Client: Which surface of the target does this nanobody cover?

Consultant: A patch of strands and neighbouring loops on bacterial aminodeoxychorismate/anthranilate synthase component 2. Every structure and binding verdict here is a computed prediction, not a measurement.

Client: The target sequence is: MKVLLVDAFDSFVYVIEHYYSALGVETQVVRVNEDPLTRYREWQPDLLVLGPGPGTPQEHGYFNLLKNIDSSQPVFGVCLGHQAIGEYFGWQLTHAPTVQHGKFSNISHDGKGVFSGLPNPMRVVRYHSLVLQCSDRSNEIYMSAYDTTENNVMALRHRDRPIEGVQFHPESIGTEDGLKIIQNSLKLVSMFKNPKLLSSY

The starting nanobody is: QVQLVESGGGLVQVGGSLRLSCVVSGSSFSGYPVGWYRQAPGKRREMVADIFNNGGTNYAGSVKGRFTISRDNAKKTSYLQMNNVKPEDTGVYYCRLEPFEGYWGQGTQVTVSS

Structure prediction before any mutation:
Amino acid sequence: MKVLLVDAFDSFVYVIEHYYSALGVETQVVRVNEDPLTRYREWQPDLLVLGPGPGTPQEHGYFNLLKNIDSSQPVFGVCLGHQAIGEYFGWQLTHAPTVQHGKFSNISHDGKGVFSGLPNPMRVVRYHSLVLQCSDRSNEIYMSAYDTTENNVMALRHRDRPIEGVQFHPESIGTEDGLKIIQNSLKLVSMFKNPKLLSSY
Amino acid sequence: QVQLVESGGGLVQVGGSLRLSCVVSGSSFSGYPVGWYRQAPGKRREMVADIFNNGGTNYAGSVKGRFTISRDNAKKTSYLQMNNVKPEDTGVYYCRLEPFEGYWGQGTQVTVSS
Repeated sequence: MKVLLVDAFDSFVYVIEHYYSALGVETQVVRVNEDPLTRYREWQPDLLVLGPGPGTPQEHGYFNLLKNIDSSQPVFGVCLGHQAIGEYFGWQLTHAPTVQHGKFSNISHDGKGVFSGLPNPMRVVRYHSLVLQCSDRSNEIYMSAYDTTENNVMALRHRDRPIEGVQFHPESIGTEDGLKIIQNSLKLVSMFKNPKLLSSY
Repeated sequence: QVQLVESGGGLVQVGGSLRLSCVVSGSSFSGYPVGWYRQAPGKRREMVADIFNNGGTNYAGSVKGRFTISRDNAKKTSYLQMNNVKPEDTGVYYCRLEPFEGYWGQGTQVTVSS
């Protein structure tokens, strides 16, 4: 099992890398300015993880990366990476009602995918000023979690591709069962290796 | 514009059953969770249950085991099956698409009598 983690200049990426390594997977980290598309093509990871970072997804080339990977490639997005996936598939990126700086939120989630076997509601930690807004113009992705106070999008899943994202930080010590989220993200690889599971969605 | 119409309310005896419906228009529906809420006289509106597009559900502790939420994405409709109703279930019931905070229908009245 090989995980390629894209670093958008955020030290939280190394906490995420540590958790994947502790699960016994082979990991590489590539910075957004170190040509992640070439690294993806050369190393052929089983899972591509789009990491957190400051600014917008487009500033770090996340759209170019999403555009040029195989349509069957498993992808997991964290914070900025989640925003990149949502915006790429037609949702809008907008300012959150309040800036979230290490704030706790309770989320309601669908109990599937990365949320399998997790408490519901679930407490998470957020570090963001931007949030996705759903759009009826897209039917490829859907909301898999929302915060119960402001109803902001907290997670998404693609209907037909092995792609998920979370707005919160599963690597944060304050996020309830965050390691289980990271462990569950490896299940996206199982969906890719078993096309029958993809076709039954 | 998103529009929500709740129906199916009425008078029901303690221990009885009632099925509420929520029809949504002006939205794709299938991409969004549906929440059911209720408001008793003199109390704040409280969440009762929610259901995600893929069938994942959550319930408030006060209704767990008695109420069942469901949805039909083709009909853009959510249902709330209320079984073994209690006097404290009396109130106005509302549905909402969860990304659309602040958009409420008129609701449907449920009155539980002995």

How do they meet?

Consultant: The binder's CDR1 lies by target Asp136, CDR2 spans target Ser108 and Tyr146, and CDR3 reaches target Asn151. Numbering is sequential along each chain, with no antibody scheme. Each mutant comes from the best design so far, the parent.

Client: Imagine a mutant differing only by S27G/Y32E/N54R. How does its affinity compare?

Consultant: Predicted affinity is far lower, with no reliable placement on the target. In the parent, binder Tyr32 and Asn54 hydrogen-bond to target Asp136 and Asp110, respectively. The new charges may repel target Asp136 and Lys112, but no single edit can be blamed.

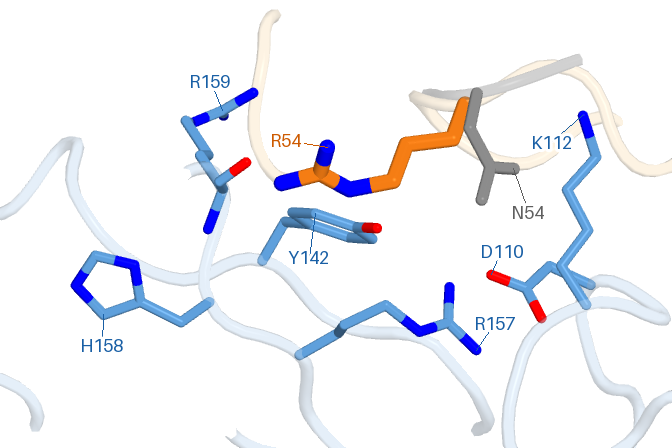
N54R overlaid on the parent's pose near target Asp110 and Lys112, with the old side chain gray, the new orange and target residues blue. These views use one predicted model apiece and draw its polar contacts as dashes; the discussion ignores those that don't recur across predictions.

Client: Is E98I a gain, a loss or neutral for binding?

Consultant: A predicted gain, so it becomes the parent. In CDR3, Glu98 touches target Tyr146 and hydrogen-bonds to Asn151. Isoleucine rests against both and adds target Met143. Nonpolar contact seems to outweigh losing that bond and another from binder Arg96.

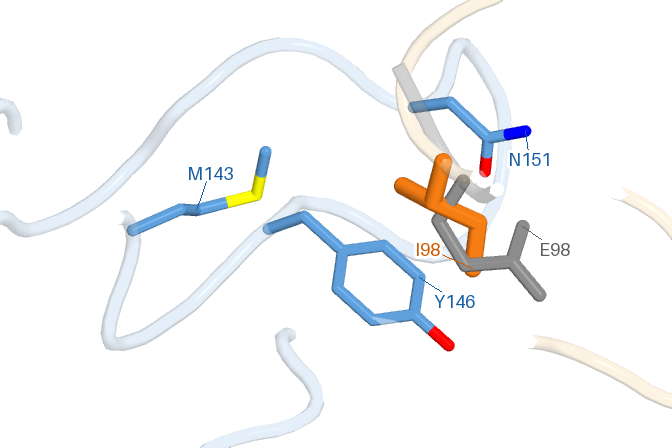
E98I with target Met143, Tyr146 and Asn151.

Client: Is the R96P/I98K/P99Y mutant worse at binding than the parent?

Consultant: Yes, it is predicted to be worse. Binder Lys98 and Tyr99 gain hydrogen bonds to target Asn151 and Gln133, respectively, but both positions lose target Met143. Binder Pro96 makes no lasting contact and might distort CDR3, though these effects are inseparable here.

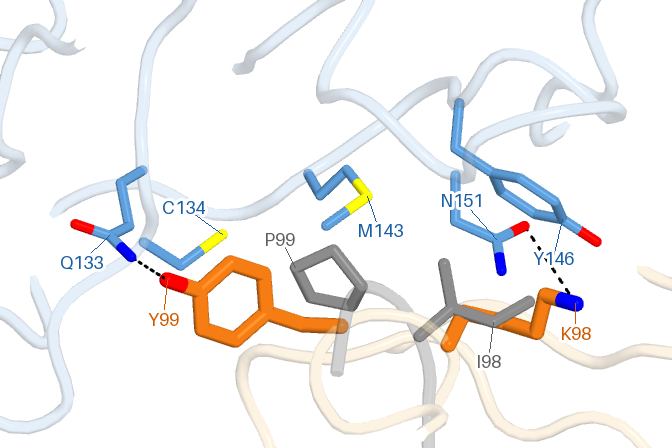
I98K/P99Y with target Gln133, Met143, Tyr146 and Asn151.

Client: What does F100R do to affinity?

Consultant: Predicted affinity holds steady, and the parent stays. CDR3's Phe100 has no consistent partner in this parent, and arginine only grazes target Asp136, so little is traded.

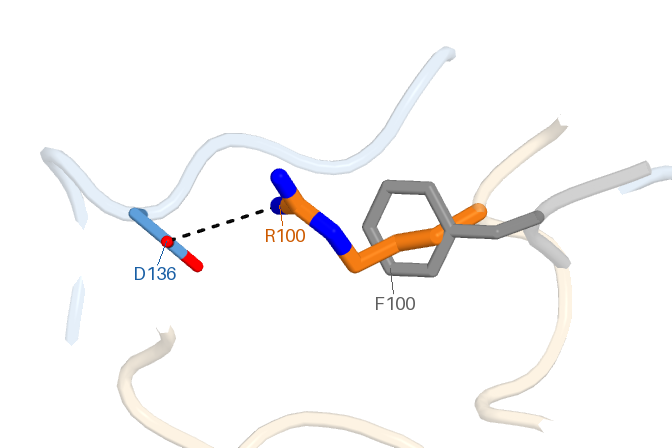
F100R with target Asp136.

Client: Is the nanobody a worse binder after N58F?

Consultant: Yes, modelled binding is weaker. CDR2's Asn58 hydrogen-bonds to target Ser108 and Asn120. Phenylalanine leans on target Asn120 and Pro121, but its ring cannot make those bonds, which probably explains the drop.

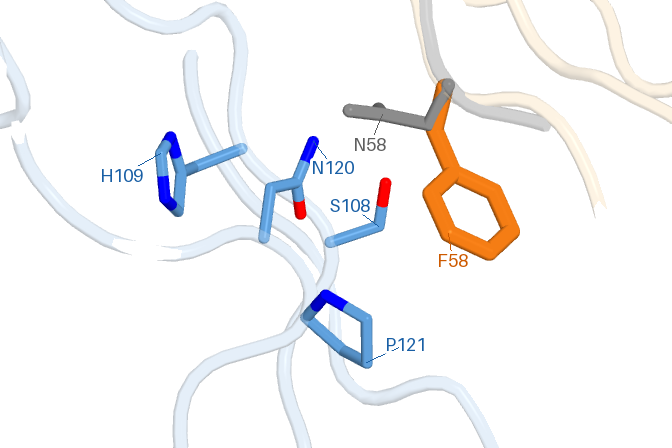
N58F with target Ser108, Asn120 and Pro121.

Client: Suppose the only edit is F52I. How does affinity compare?

Consultant: It is predicted to be far lower. CDR2's Phe52 bridges two target stretches, Ser108 to Asp110 and Ser144 to Tyr146. Isoleucine keeps only His109, Asp110 and Tyr146 of these, and binder Asn54 loses hold of target Asp110. A broad, flat ring apparently fits where a smaller branched group falls short.

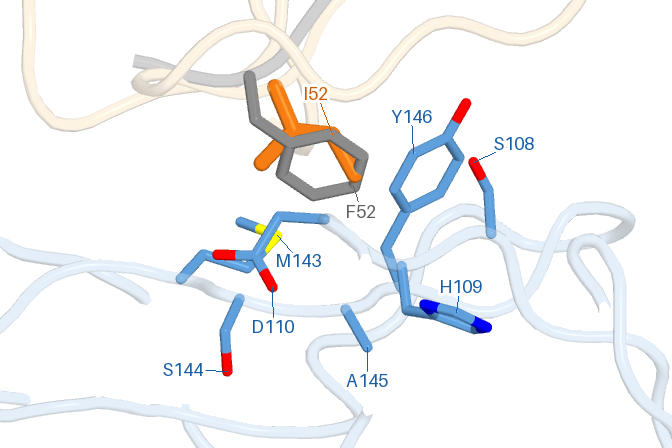
F52I with target Ser108 to Asp110 and Met143 to Tyr146.

Client: How would you label G31L/N53T/P99S: gain, loss or neutral?

Consultant: A computed gain, and all three edits carry forward. CDR1's Leu31 lies along target Cys134, Ser135 and Asp136, where glycine offers no side chain. The backbone of binder Ser99 hydrogen-bonds to target Asn151, and binder Phe100 now meets target Pro97 and Gln133. In exchange, binder Thr53 only brushes target Tyr142, and binder Tyr32 releases target Asp136. The credit belongs to the combination.

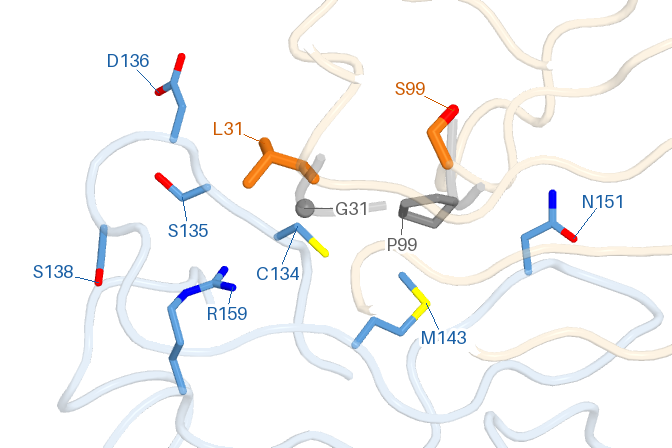
G31L/P99S with target Cys134, Ser135, Asp136 and Asn151.

Client: Does the N58K mutant bind worse than this parent?

Consultant: Yes, far worse by prediction, with no dependable pose. Binder Asn58 hydrogen-bonds to target Ser108, Asn120 and the His109 backbone. Lysine is longer, charged and unable to accept hydrogen bonds, so it probably cannot reproduce that arrangement.

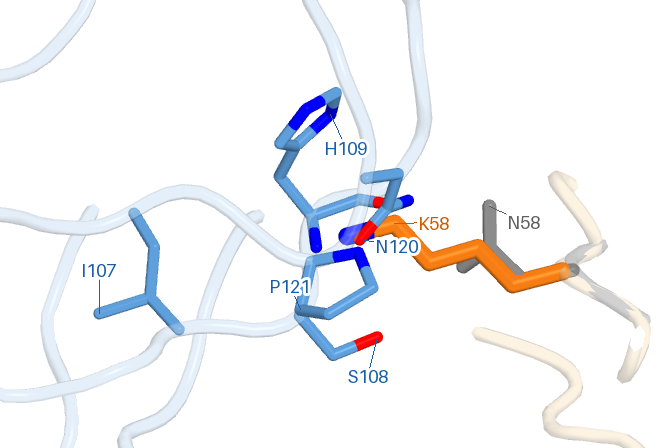
N58K overlaid on the parent's pose near target Ser108, His109 and Asn120.

Client: How does I98K affect affinity?

Consultant: It lowers the predicted affinity. Lysine keeps isoleucine's contacts with target Tyr146 and Asn151 and even hydrogen-bonds to the latter, so contacts alone don't explain it. Partly burying a charge may be the cost.

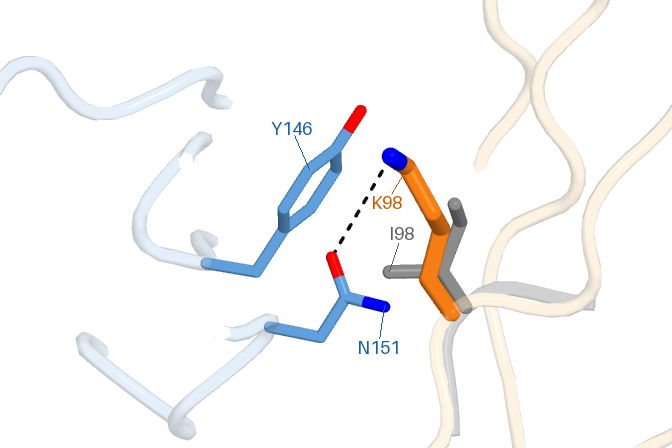
I98K with target Tyr146 and Asn151.

Client: Does S28H leave a worse binder?

Consultant: No, expected binding is about the same, and the parent is kept. CDR1's Ser28 hydrogen-bonds to target Asp136, while histidine rests against it, apparently an even exchange.

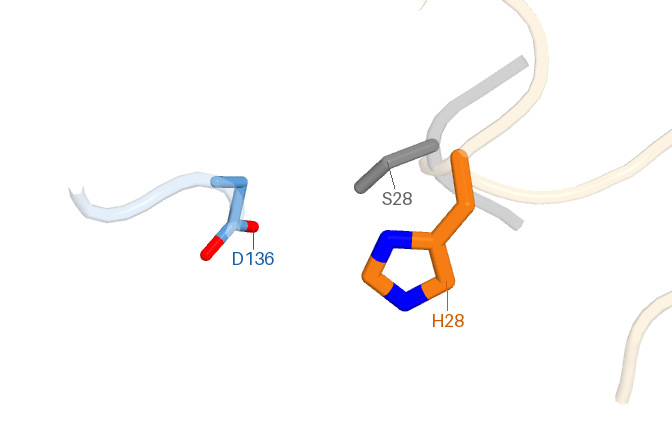
S28H with target Asp136.

Client: Picture the parent with S28T/L31G/I98D. Where does its affinity stand?

Consultant: Far lower in the prediction, and its placement is uncertain. The edits remove binder Leu31's side chain from beside target Ser135 and put a carboxylate where binder Ile98 meets target Tyr146. Either could hurt, and this mutant doesn't separate them from S28T.

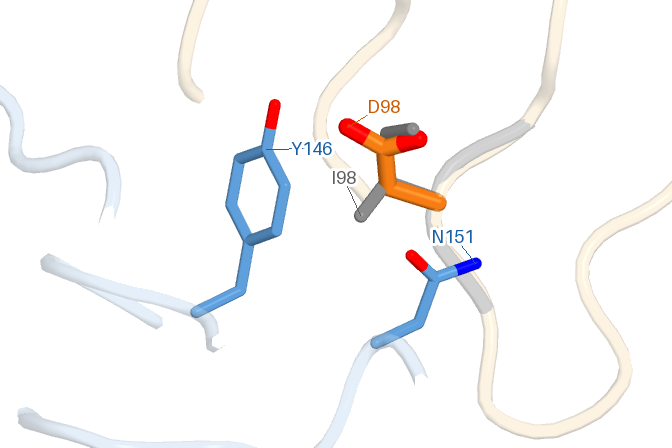
I98D overlaid on the parent's pose near target Tyr146 and Asn151.

Client: Gain, loss or neutral for N58L?

Consultant: A large predicted loss. Leucine still touches target Asn120, but the hydrogen bonds to target Ser108, His109 and Asn120 vanish, and binder Phe52 slips off target Ala145. Since leucine is close to asparagine in size, the polar amide seems to be what matters.

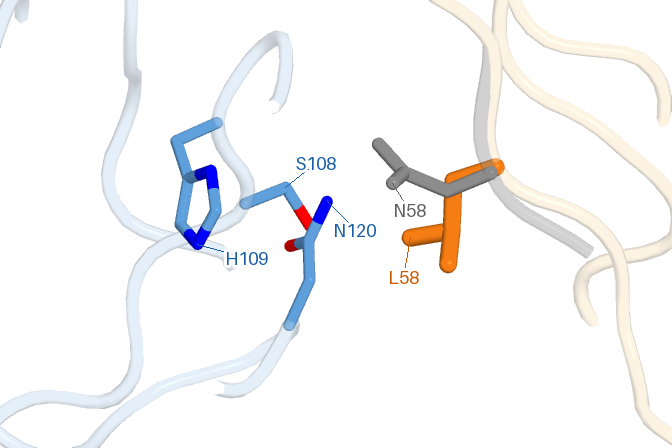
N58L with target Ser108, His109 and Asn120.

Client: Is S28D/Y32L/I98L worse at binding than the parent?

Consultant: Yes, worse as modelled. Binder Asp28 sits against the like-charged target Asp136 without serine's hydrogen bond. Binder Leu32 keeps target Cys134, while binder Leu98 keeps target Tyr146 but loses Asn151. Binder Leu31 also leaves target Ser135 and Asp136. Repulsion and poorer fit may both contribute.

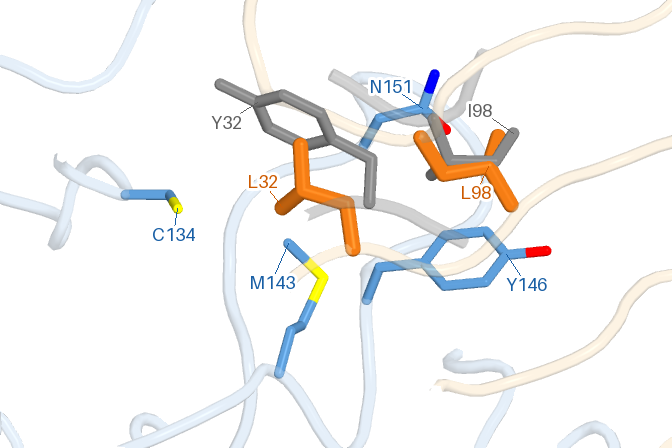
Y32L/I98L with target Cys134, Tyr146 and Asn151.

Client: What does Y32M/D50I/F100M do to affinity?

Consultant: Computed affinity falls. CDR2's Asp50 hydrogen-bonds to target Ser108 and Tyr146, whereas isoleucine hardly reaches the latter. Binder Met32 retains target Cys134, and binder Met100 keeps target Pro97 while swapping Gln133 for Asn152. The missing hydrogen bonds are a plausible cause, though D50I isn't isolated.

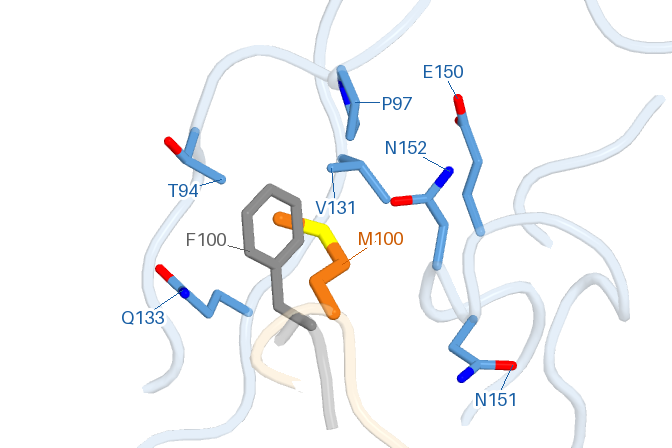
F100M with target Pro97, Gln133 and Asn152.

Client: Is the nanobody a worse binder after I98D alone?

Consultant: Yes, it is predicted to bind far worse, with no trustworthy pose. Binder Ile98 lies against target Tyr146 and Asn151. The original glutamate is also acidic yet docks, so perhaps the shorter aspartate holds its charge near the ring without reaching a bonding partner.

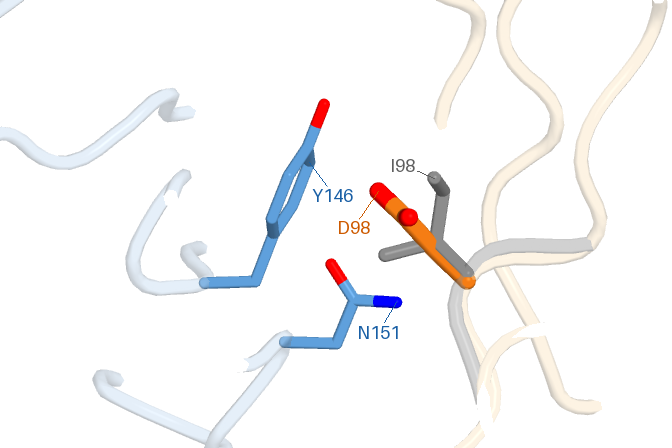
I98D superimposed on the parent's pose beside target Tyr146 and Asn151.

Client: Imagine changing only L31F. How does affinity compare?

Consultant: Expected affinity is lower. Binder Leu31 follows target Cys134, Ser135 and Asp136, while phenylalanine keeps only the last and picks up target Asn139. The rigid ring seems to fit this loop less well.

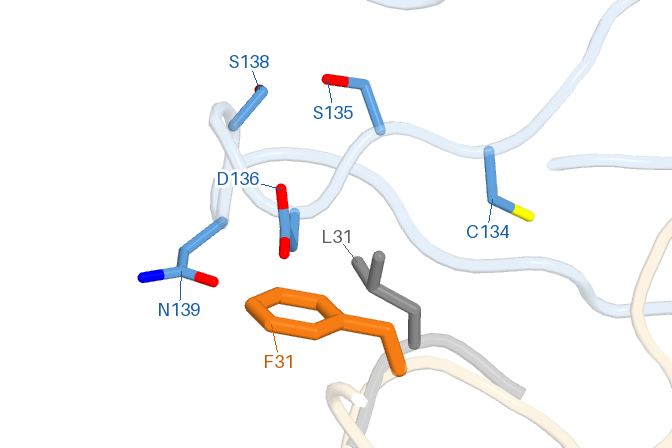
L31F with target Cys134, Ser135, Asp136 and Asn139.

Client: Does T53D count as gain, loss or neutral?

Consultant: A predicted loss. CDR2's Thr53 only skims target Tyr142, and aspartate forms a salt bridge with target Arg159, so the local contacts don't account for it. Stripping water from the charge may cost too much, and binder Ser28 also loses its hydrogen bond to target Asp136.

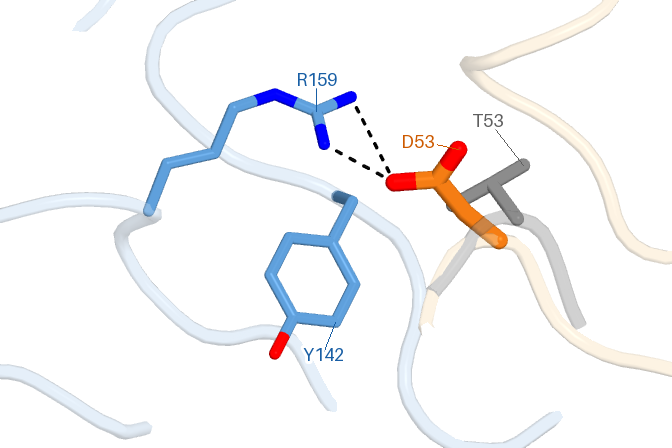
T53D with target Tyr142 and Arg159.

Client: Is the G56A mutant worse at binding than the parent?

Consultant: No, it is predicted to be better and becomes the parent. CDR2's Gly56 scarcely meets target Asp110 and Lys112, whereas alanine settles against Asp110, its methyl plausibly filling a small gap. Elsewhere, binder Phe100 adds target Thr94, and binder Asn58 sits less closely against target Asn120 but keeps its hydrogen bonds.

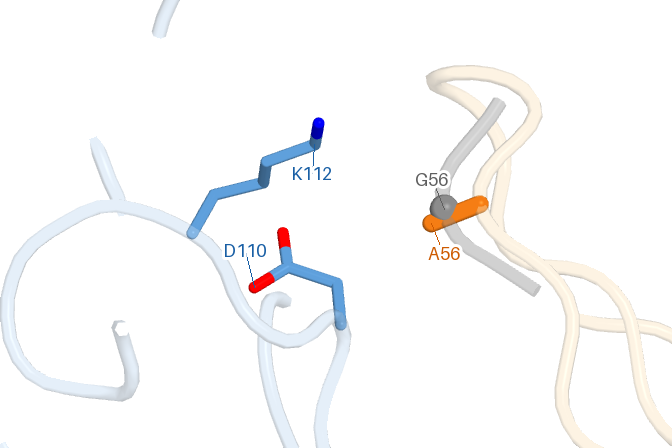
G56A with target Asp110 and Lys112.

Client: Which design is best overall?

Consultant: The one carrying G31L/N53T/G56A/E98I/P99S. Its predicted binding is far better than the start's, and its interface is modelled with confidence.

Its sequence is: QVQLVESGGGLVQVGGSLRLSCVVSGSSFSLYPVGWYRQAPGKRREMVADIFTNGATNYAGSVKGRFTISRDNAKKTSYLQMNNVKPEDTGVYYCRLISFEGYWGQGTQVTVSS

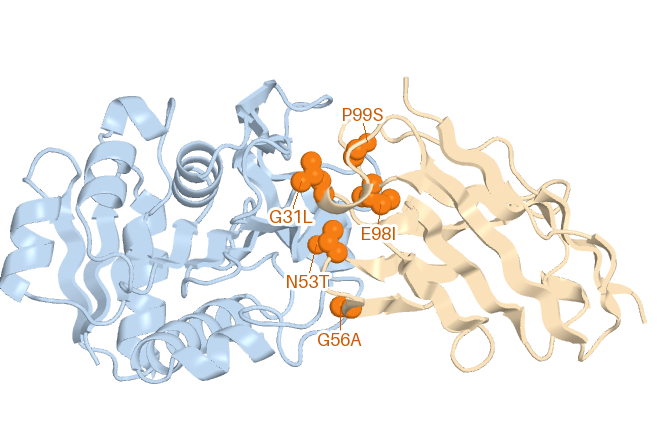
The final complex, with the target pale blue, the binder pale orange and side chains differing from the start as orange spheres.

Client: So what does this target want from a binder?

Consultant: In CDR2, the predictions favor an aromatic Phe52 across the target's strands and the Asn58 amide bonding to target Ser108, His109 and Asn120. Binder Asp50 probably helps through target Ser108 and Tyr146, and a small Ala56 beats glycine. In CDR3, they favor nonpolar Ile98 against target Tyr146 and Asn151. In CDR1, Leu31 suits the target loop around Ser135 better than a ring does, while position 28 tolerates histidine.

They disfavor trading the ring at binder position 52 for isoleucine, placing hydrophobic residues or lysine at 58, and putting charge at 98 or aspartate at 53, even when a new hydrogen bond or salt bridge comes with it.